Designing a minibinder against an SCP domain-containing protein

The target is an SCP domain-containing protein from Ancylostoma caninum.

Target sequence: MAALHFLLPTFVLLSAASAQQAPPAIGGEIQKLPDCSQLGASALPKKIRERLSTGVVVGAGNMKYDCNLEGFASIFLSNRSLYQVYTANMNIIQSEFEDVKTKDYKVRAFIRKAVKSWADLFFEIKGERSLFGCNYKLDGKKYKVVCLYM

Starting binder sequence: DEEREDAKLFLKFQRGMARRIIENAEASNMSPSVKRKLRRRFRKFEKKADKIEASIDKDSLEKIKRKLKKLTKLFVALSNEYKKNQ

Modelled complex:
Amino acid sequence: MAALHFLLPTFVLLSAASAQQAPPAIGGEIQKLPDCSQLGASALPKKIRERLSTGVVVGAGNMKYDCNLEGFASIFLSNRSLYQVYTANMNIIQSEFEDVKTKDYKVRAFIRKAVKSWADLFFEIKGERSLFGCNYKLDGKKYKVVCLYM
Amino acid sequence: DEEREDAKLFLKFQRGMARRIIENAEASNMSPSVKRKLRRRFRKFEKKADKIEASIDKDSLEKIKRKLKKLTKLFVALSNEYKKNQ
């Protein structure tokens, strides 16, 4: 707190404060997310991909987002048994979460809850995985999300 | 049918993953002999993937499942060789 106080006293330090608000060039620019438009209907909405990837990178460390894993995640959600048969021995780790959607329960809150629920998994995979991808659906009255790590 | 469409999507995505592996290997400082071995495994994978794609609309779902399981074994061989040499 005292260091923040010291950093804010003049307008010249507004430039420094603006630099502190900008994402770090080293960490931030390697997180430039693909649009995954090649997935067509299987693609995540852009904002949901952004929220999921931010939560995963904050929790589990820097990993590259992969549209093919986003695609595998859509198959996981649509047909889990088929996904398991096809991905056998590929050494893919998964984190999944589902919750009942009530009237005031928005997708942003659901994603925050999902990412929070994966904290133990994040400690286990940190530094061990290089790629991840996620998908999401609203299935009847339930939100469902999965992230896959390689 | 829906399961056949899922199989086509799986084939597409696994081909993308295999291509990512070979592209990363080519951009790396791995030895020429390691890159040559990885190229050979990638070509084997691609040849099988091409055959599956050519027949996927005609094959029964059980035959598609068997072929995709064999493709996954080829993918795992490529992936394991890559990881061994990182």

All structures and shifts in binding described here are computed predictions, and none has been measured.

1. Q14->M/L68->F/K69->Q on the binder: predicted binding is down against the starting design, which remains the incumbent. On helix 1, M14 rests against target M90, which the glutamine only grazes. On helix 3, F68 meets target Y86 as the leucine does, while Q69 gives up target V85. Binder T72 also trades its hydrogen bond to the backbone of target Y86 for one to target N89. These losses may outweigh the added packing, but no single change can be blamed.

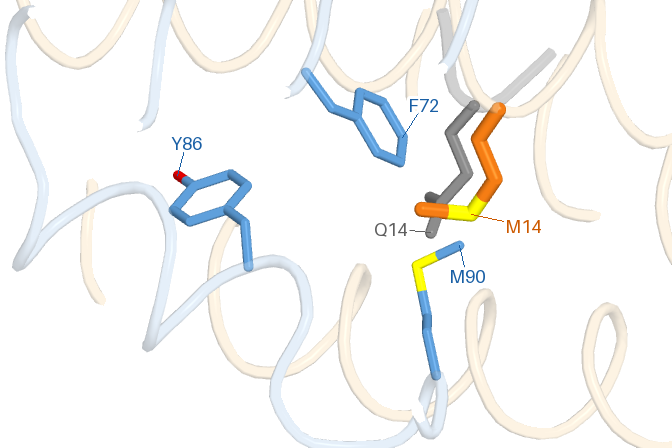
Q14->M beside target F72, Y86 and M90, with the old side chain in gray, the new one in orange and target residues in blue. Each close-up shows one of several predicted models, with close polar atoms joined by dashes; the description keeps to bonds found in a majority of the models.

2. It would seem that F10->L/M17->L/Q86->V leaves predicted affinity higher. On helix 1, L10 keeps target F72 and Y86, adds target I75 and L82, and hydrogen bonds to that tyrosine through its backbone. Binder Q14 now bonds to the same tyrosine, and L17 adds target L69 to its partners. Binder position 86, at the chain's end, has no lasting contact in either form, so the gain probably comes from helix 1. All three changes are carried forward.

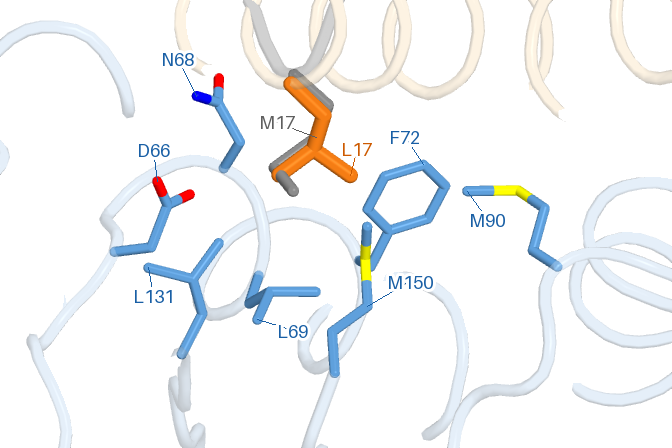
M17->L among target D66, N68, L69, F72, M90, L131 and M150.

3. Of the incumbent and the F13->N/Q14->L/L17->M variant, the better predicted binder is the incumbent, by far. The small, polar N13 keeps target N68 and F72 but no longer reaches L39 or G71. Binder L14 has no polar side chain with which to bond to target Y86, and the backbone bond from binder L10 goes too. M17 retains the leucine's partners, which suggests that the trouble lies at position 13 or 14.

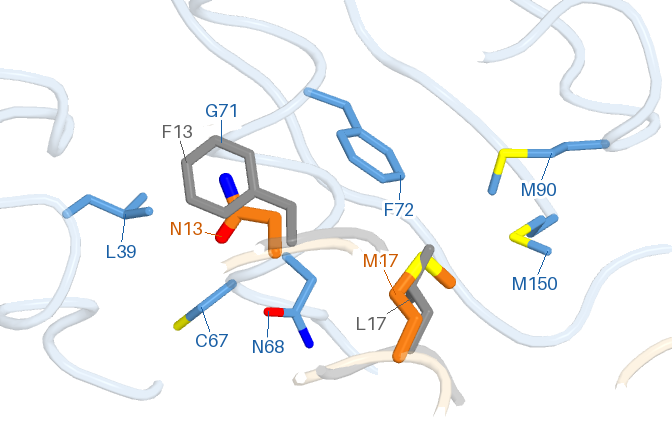
L17->M and F13->N with target L39, N68, G71, F72 and M150.

4. Grafting L10->F/L17->I onto the incumbent greatly loosens its modelled grip on the target. F10 exchanges target I75 and L82 for T87 and M90, and the hydrogen bonds from binder positions 10 and 14 to target Y86 disappear. I17 touches the same residues as the leucine. Isoleucine branches close to the backbone and generally suits a helix less well, but its effect cannot be separated from that of F10.

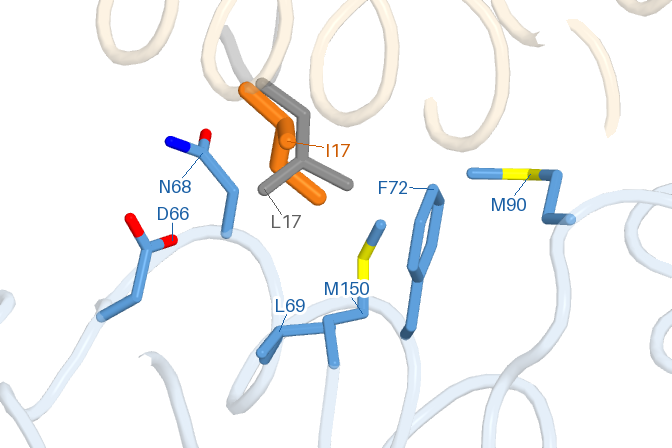
L17->I with target D66, N68, L69, F72, M90 and M150.

5. Predicted affinity after K65->I stands above that of the incumbent. This helix 3 position lies against target L82 before and after, and a hydrophobic side chain is plausibly a better neighbour for leucine than a charged one. The contacts themselves do not explain the gain: binder K69 leaves target V85, and binder T72 loses its bond to the target backbone. I65 is carried forward.

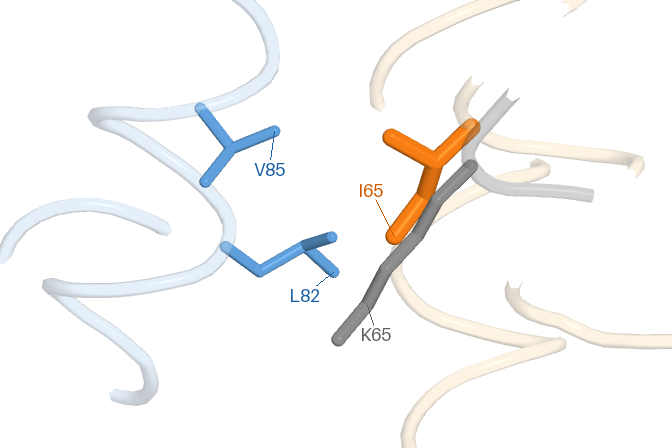
K65->I next to target L82 and V85.

6. L10->V/F13->Y/R20->Q versus the incumbent: predicted to be much weaker. The shorter V10 loses target I75 and L82, and neither it nor binder Q14 hydrogen bonds to target Y86. Y13 keeps the phenylalanine's partners and adds target I75. Further along helix 1, the neutral Q20 stays on target L131 but forfeits the salt bridge to target D66. Thinner packing and the lost polar contact could both contribute.

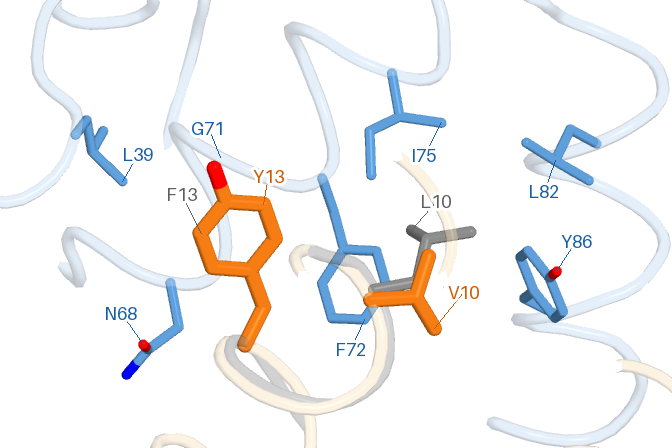
F13->Y and L10->V with target L39, N68, G71, F72, I75, L82 and Y86.

7. With L10->I/K69->L on the binder, computed binding is sharply down from the incumbent. I10 holds target F72, I75 and Y86 but loses L82, and binder positions 10 and 14 again lose their bonds to the tyrosine. Position 69 only brushes target V85 in either form. Position 10 is thus the likelier cause and, taken with the valine variant, seems ill suited to beta-branched side chains.

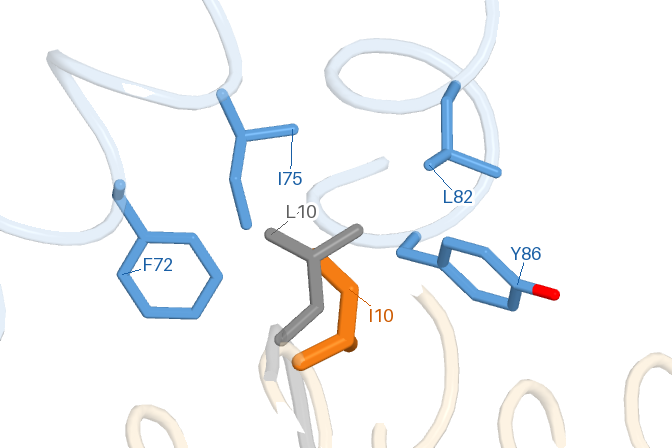
L10->I with target F72, I75, L82 and Y86.

8. It would seem that Y82->F leaves predicted affinity where it was. Neither ring at this binder position, late in helix 3, makes a persistent contact with the target, so removing the hydroxyl takes nothing from the interface. The incumbent keeps its tyrosine.

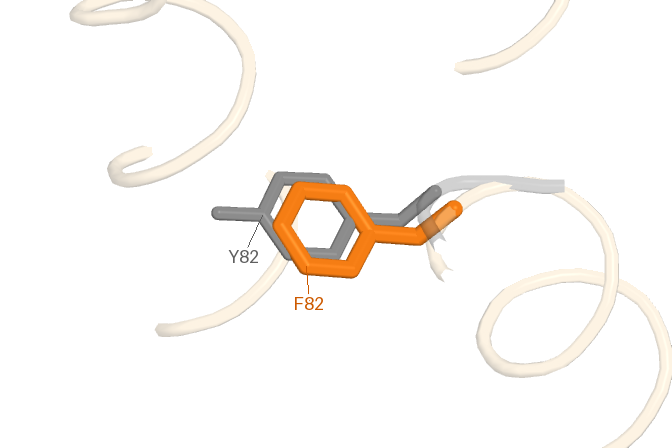
Y82->F on the binder, with no target residue near enough to draw.

9. Of the incumbent and the L10->F/F13->A variant, the better predicted binder is the variant, by a wide margin. A13 touches only target N68 and F72, while F10 lies against target F72, I75 and Y86. The early part of helix 1 gains contacts: binder E3 meets target L82, binder L9 meets target G71, and binder D6 hydrogen bonds to target S78 in place of N79. The bonds from positions 10 and 14 to target Y86 vanish, so they are evidently dispensable. Since F10 fares poorly alongside F13 and I17 in variant 4, one reading is that a small residue at 13 lets the helix settle with a ring at 10. Both changes are carried forward.

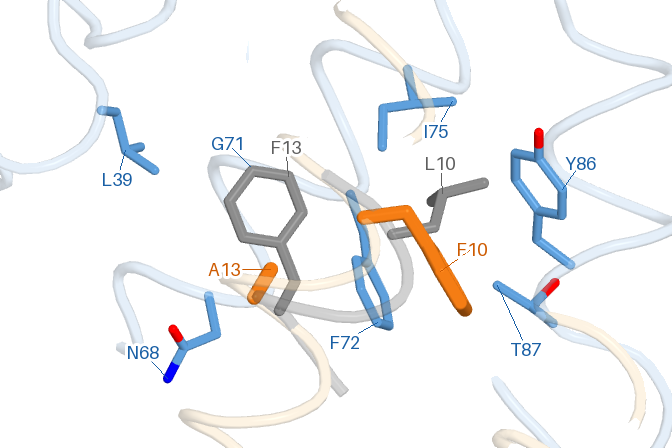
L10->F and F13->A with target L39, N68, G71, F72, I75, Y86 and T87.

10. Grafting F10->L/R20->F onto the incumbent is predicted to loosen its grip severely. L10 recovers target L82 and, with binder Q14, the hydrogen bonds to target Y86, but binder E3 leaves target L82 and binder D6 loses its bond to target S78. F20 still lies against target K64 and L131, yet offers the acidic target D66 no partner. Either change could account for the drop.

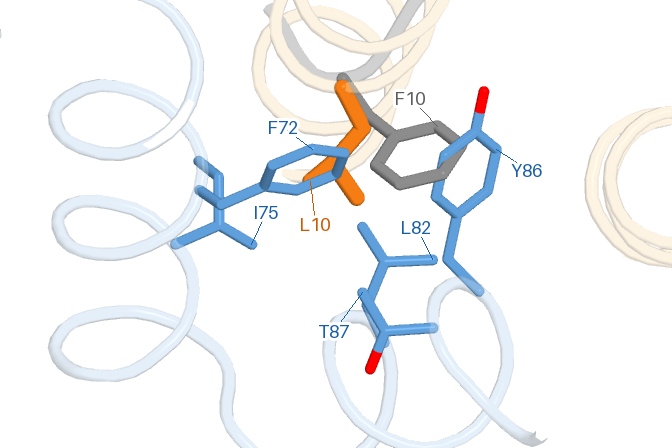
F10->L with target F72, I75, L82, Y86 and T87.

11. Computed affinity after R20->L/F75->L stands far below that of the incumbent. L20 cannot form the salt bridge and only skims target D66 and L131. On helix 3, the smaller L75 keeps target M90 but falls short of target M150. Binder L17 also loses target L69. The pair appears to strip both polar and hydrophobic contact from this end of the interface.

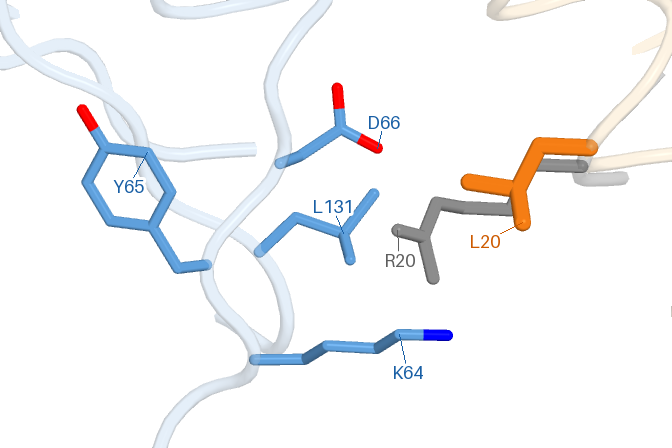
R20->L with target K64, Y65, D66 and L131.

12. F10->Y/L17->M/F75->W versus the incumbent: equivalent in predicted binding. Y10 preserves the ring's packing and adds a hydrogen bond to the backbone of target Y86. W75 still spans target M90 and M150, while M17 loses target L69. These conservative changes may each be tolerated, or their effects may cancel. None is kept.

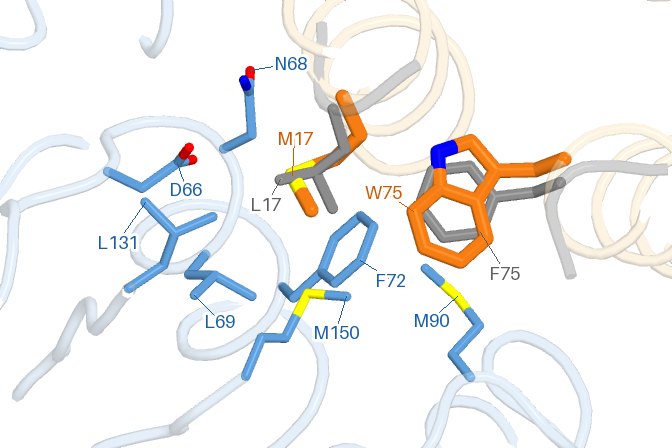
L17->M and F75->W with target N68, L69, F72, M90 and M150.

13. T72->L on the binder: predicted binding is down against the incumbent. The threonine, on helix 3, hydrogen bonds to the backbone of target Y86 and sits against target T87 and M90. Leucine touches target A88 and M90 but has no hydroxyl for that bond. Helix 1 also suffers, as F10 loses target I75 and Q14 loses target F72 and M90. A small polar residue seems to fit here, where more bulk may disturb neighbouring contacts.

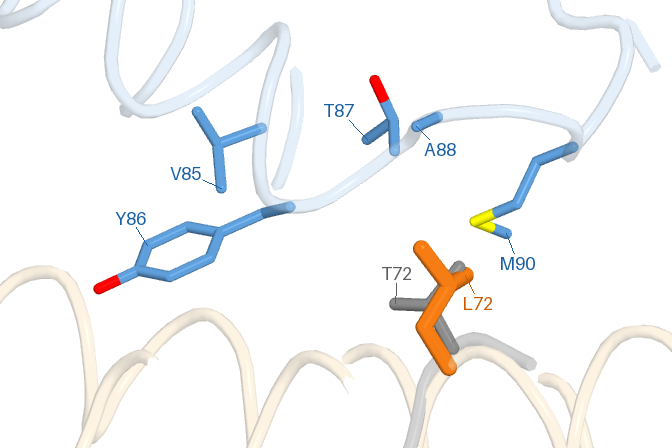
T72->L with target V85, Y86, T87, A88 and M90.

14. It would seem that R20->Q leaves modelled affinity where it was, and the incumbent stays. Glutamine keeps target L131 and replaces the salt bridge to target D66 with a hydrogen bond. A polar partner for the aspartate may therefore be enough, even without a charge. This also hints that the drop in variant 6 owes more to positions 10 and 13, although Q20 makes no such bond there.

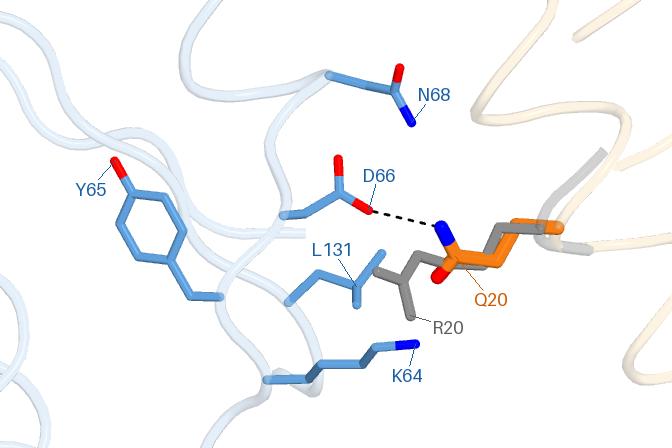
R20->Q with target K64, Y65, D66, N68 and L131.

15. Of the incumbent and the E3->L/A7->V variant, the incumbent is expected to bind far better. Near the start of helix 1, E3 rests on target L82, which L3 hardly reaches. V7 takes up that contact, but binder D6 loses target I75, binder Q14 loses target M90, and binder T72 loses target T87. The bulkier valine may shift how the helix sits, though these modest differences do not fully explain so large a drop.

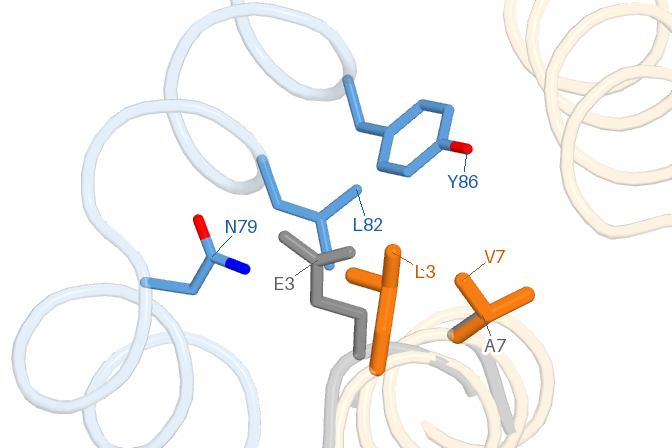
E3->L and A7->V with target N79, L82 and Y86.

16. Grafting L17->Q/L68->T/F75->W onto the incumbent leaves its predicted grip unchanged. Q17 gives up target L69 and M150 but hydrogen bonds to target D66, whose salt bridge with binder R20 is lost. T68 still meets target Y86, and W75 covers target M90 and M150. The aspartate simply has a different polar partner, which may help explain the even result. These changes are not kept.

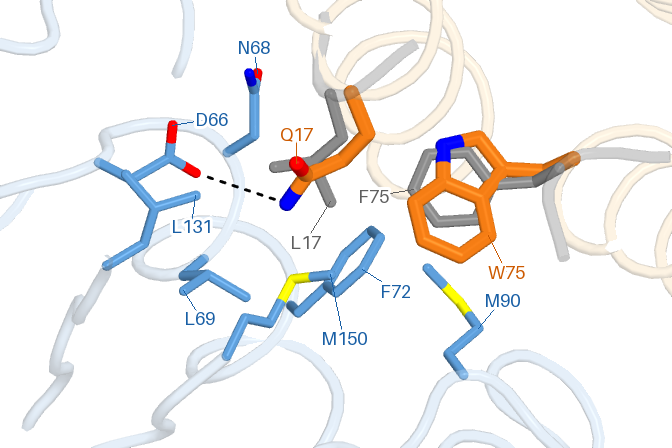
L17->Q and F75->W with target D66, N68, L69, F72, M90, L131 and M150.

The best design overall is variant 9, which differs from the start by F13->A/M17->L/K65->I/Q86->V. It is predicted to bind far better than the starting design, and its interface is modelled with confidence.

Final binder sequence: DEEREDAKLFLKAQRGLARRIIENAEASNMSPSVKRKLRRRFRKFEKKADKIEASIDKDSLEKIIRKLKKLTKLFVALSNEYKKNV

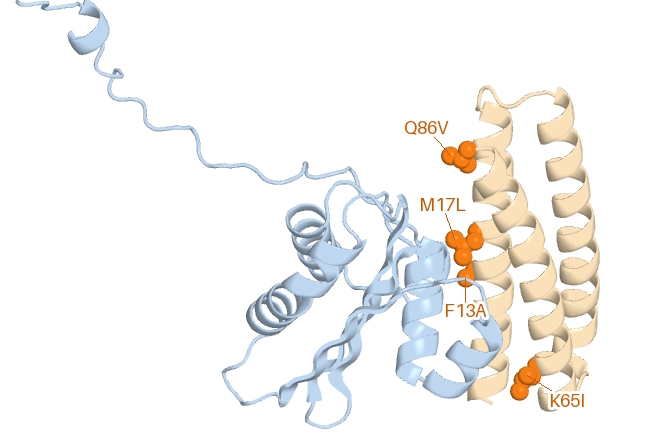
The final complex, with the target in pale blue, the binder in pale orange and side chains that differ from the start as orange spheres.

The predictions favor a binder whose helices 1 and 3 cover the largely hydrophobic surface formed by target F72, I75, L82, Y86, M90 and M150. On helix 1, they favor an aromatic ring at 10 paired with alanine at 13, and leucine at 17, although methionine and glutamine pass there in combination with other changes. Target D66 appears to want a polar partner, which arginine or glutamine at binder position 20 can supply. On helix 3, they favor isoleucine at 65 against target L82, threonine at 72 beside the target backbone, and a large aromatic at 75 across the two target methionines.

The predictions argue against leucine at binder position 72. From combined changes only, they also disfavor beta-branched residues at 10 or 17, hydrophobic residues at 20, leucine at 75, replacing Q14 with a hydrophobic residue, and leucine at 3 together with valine at 7.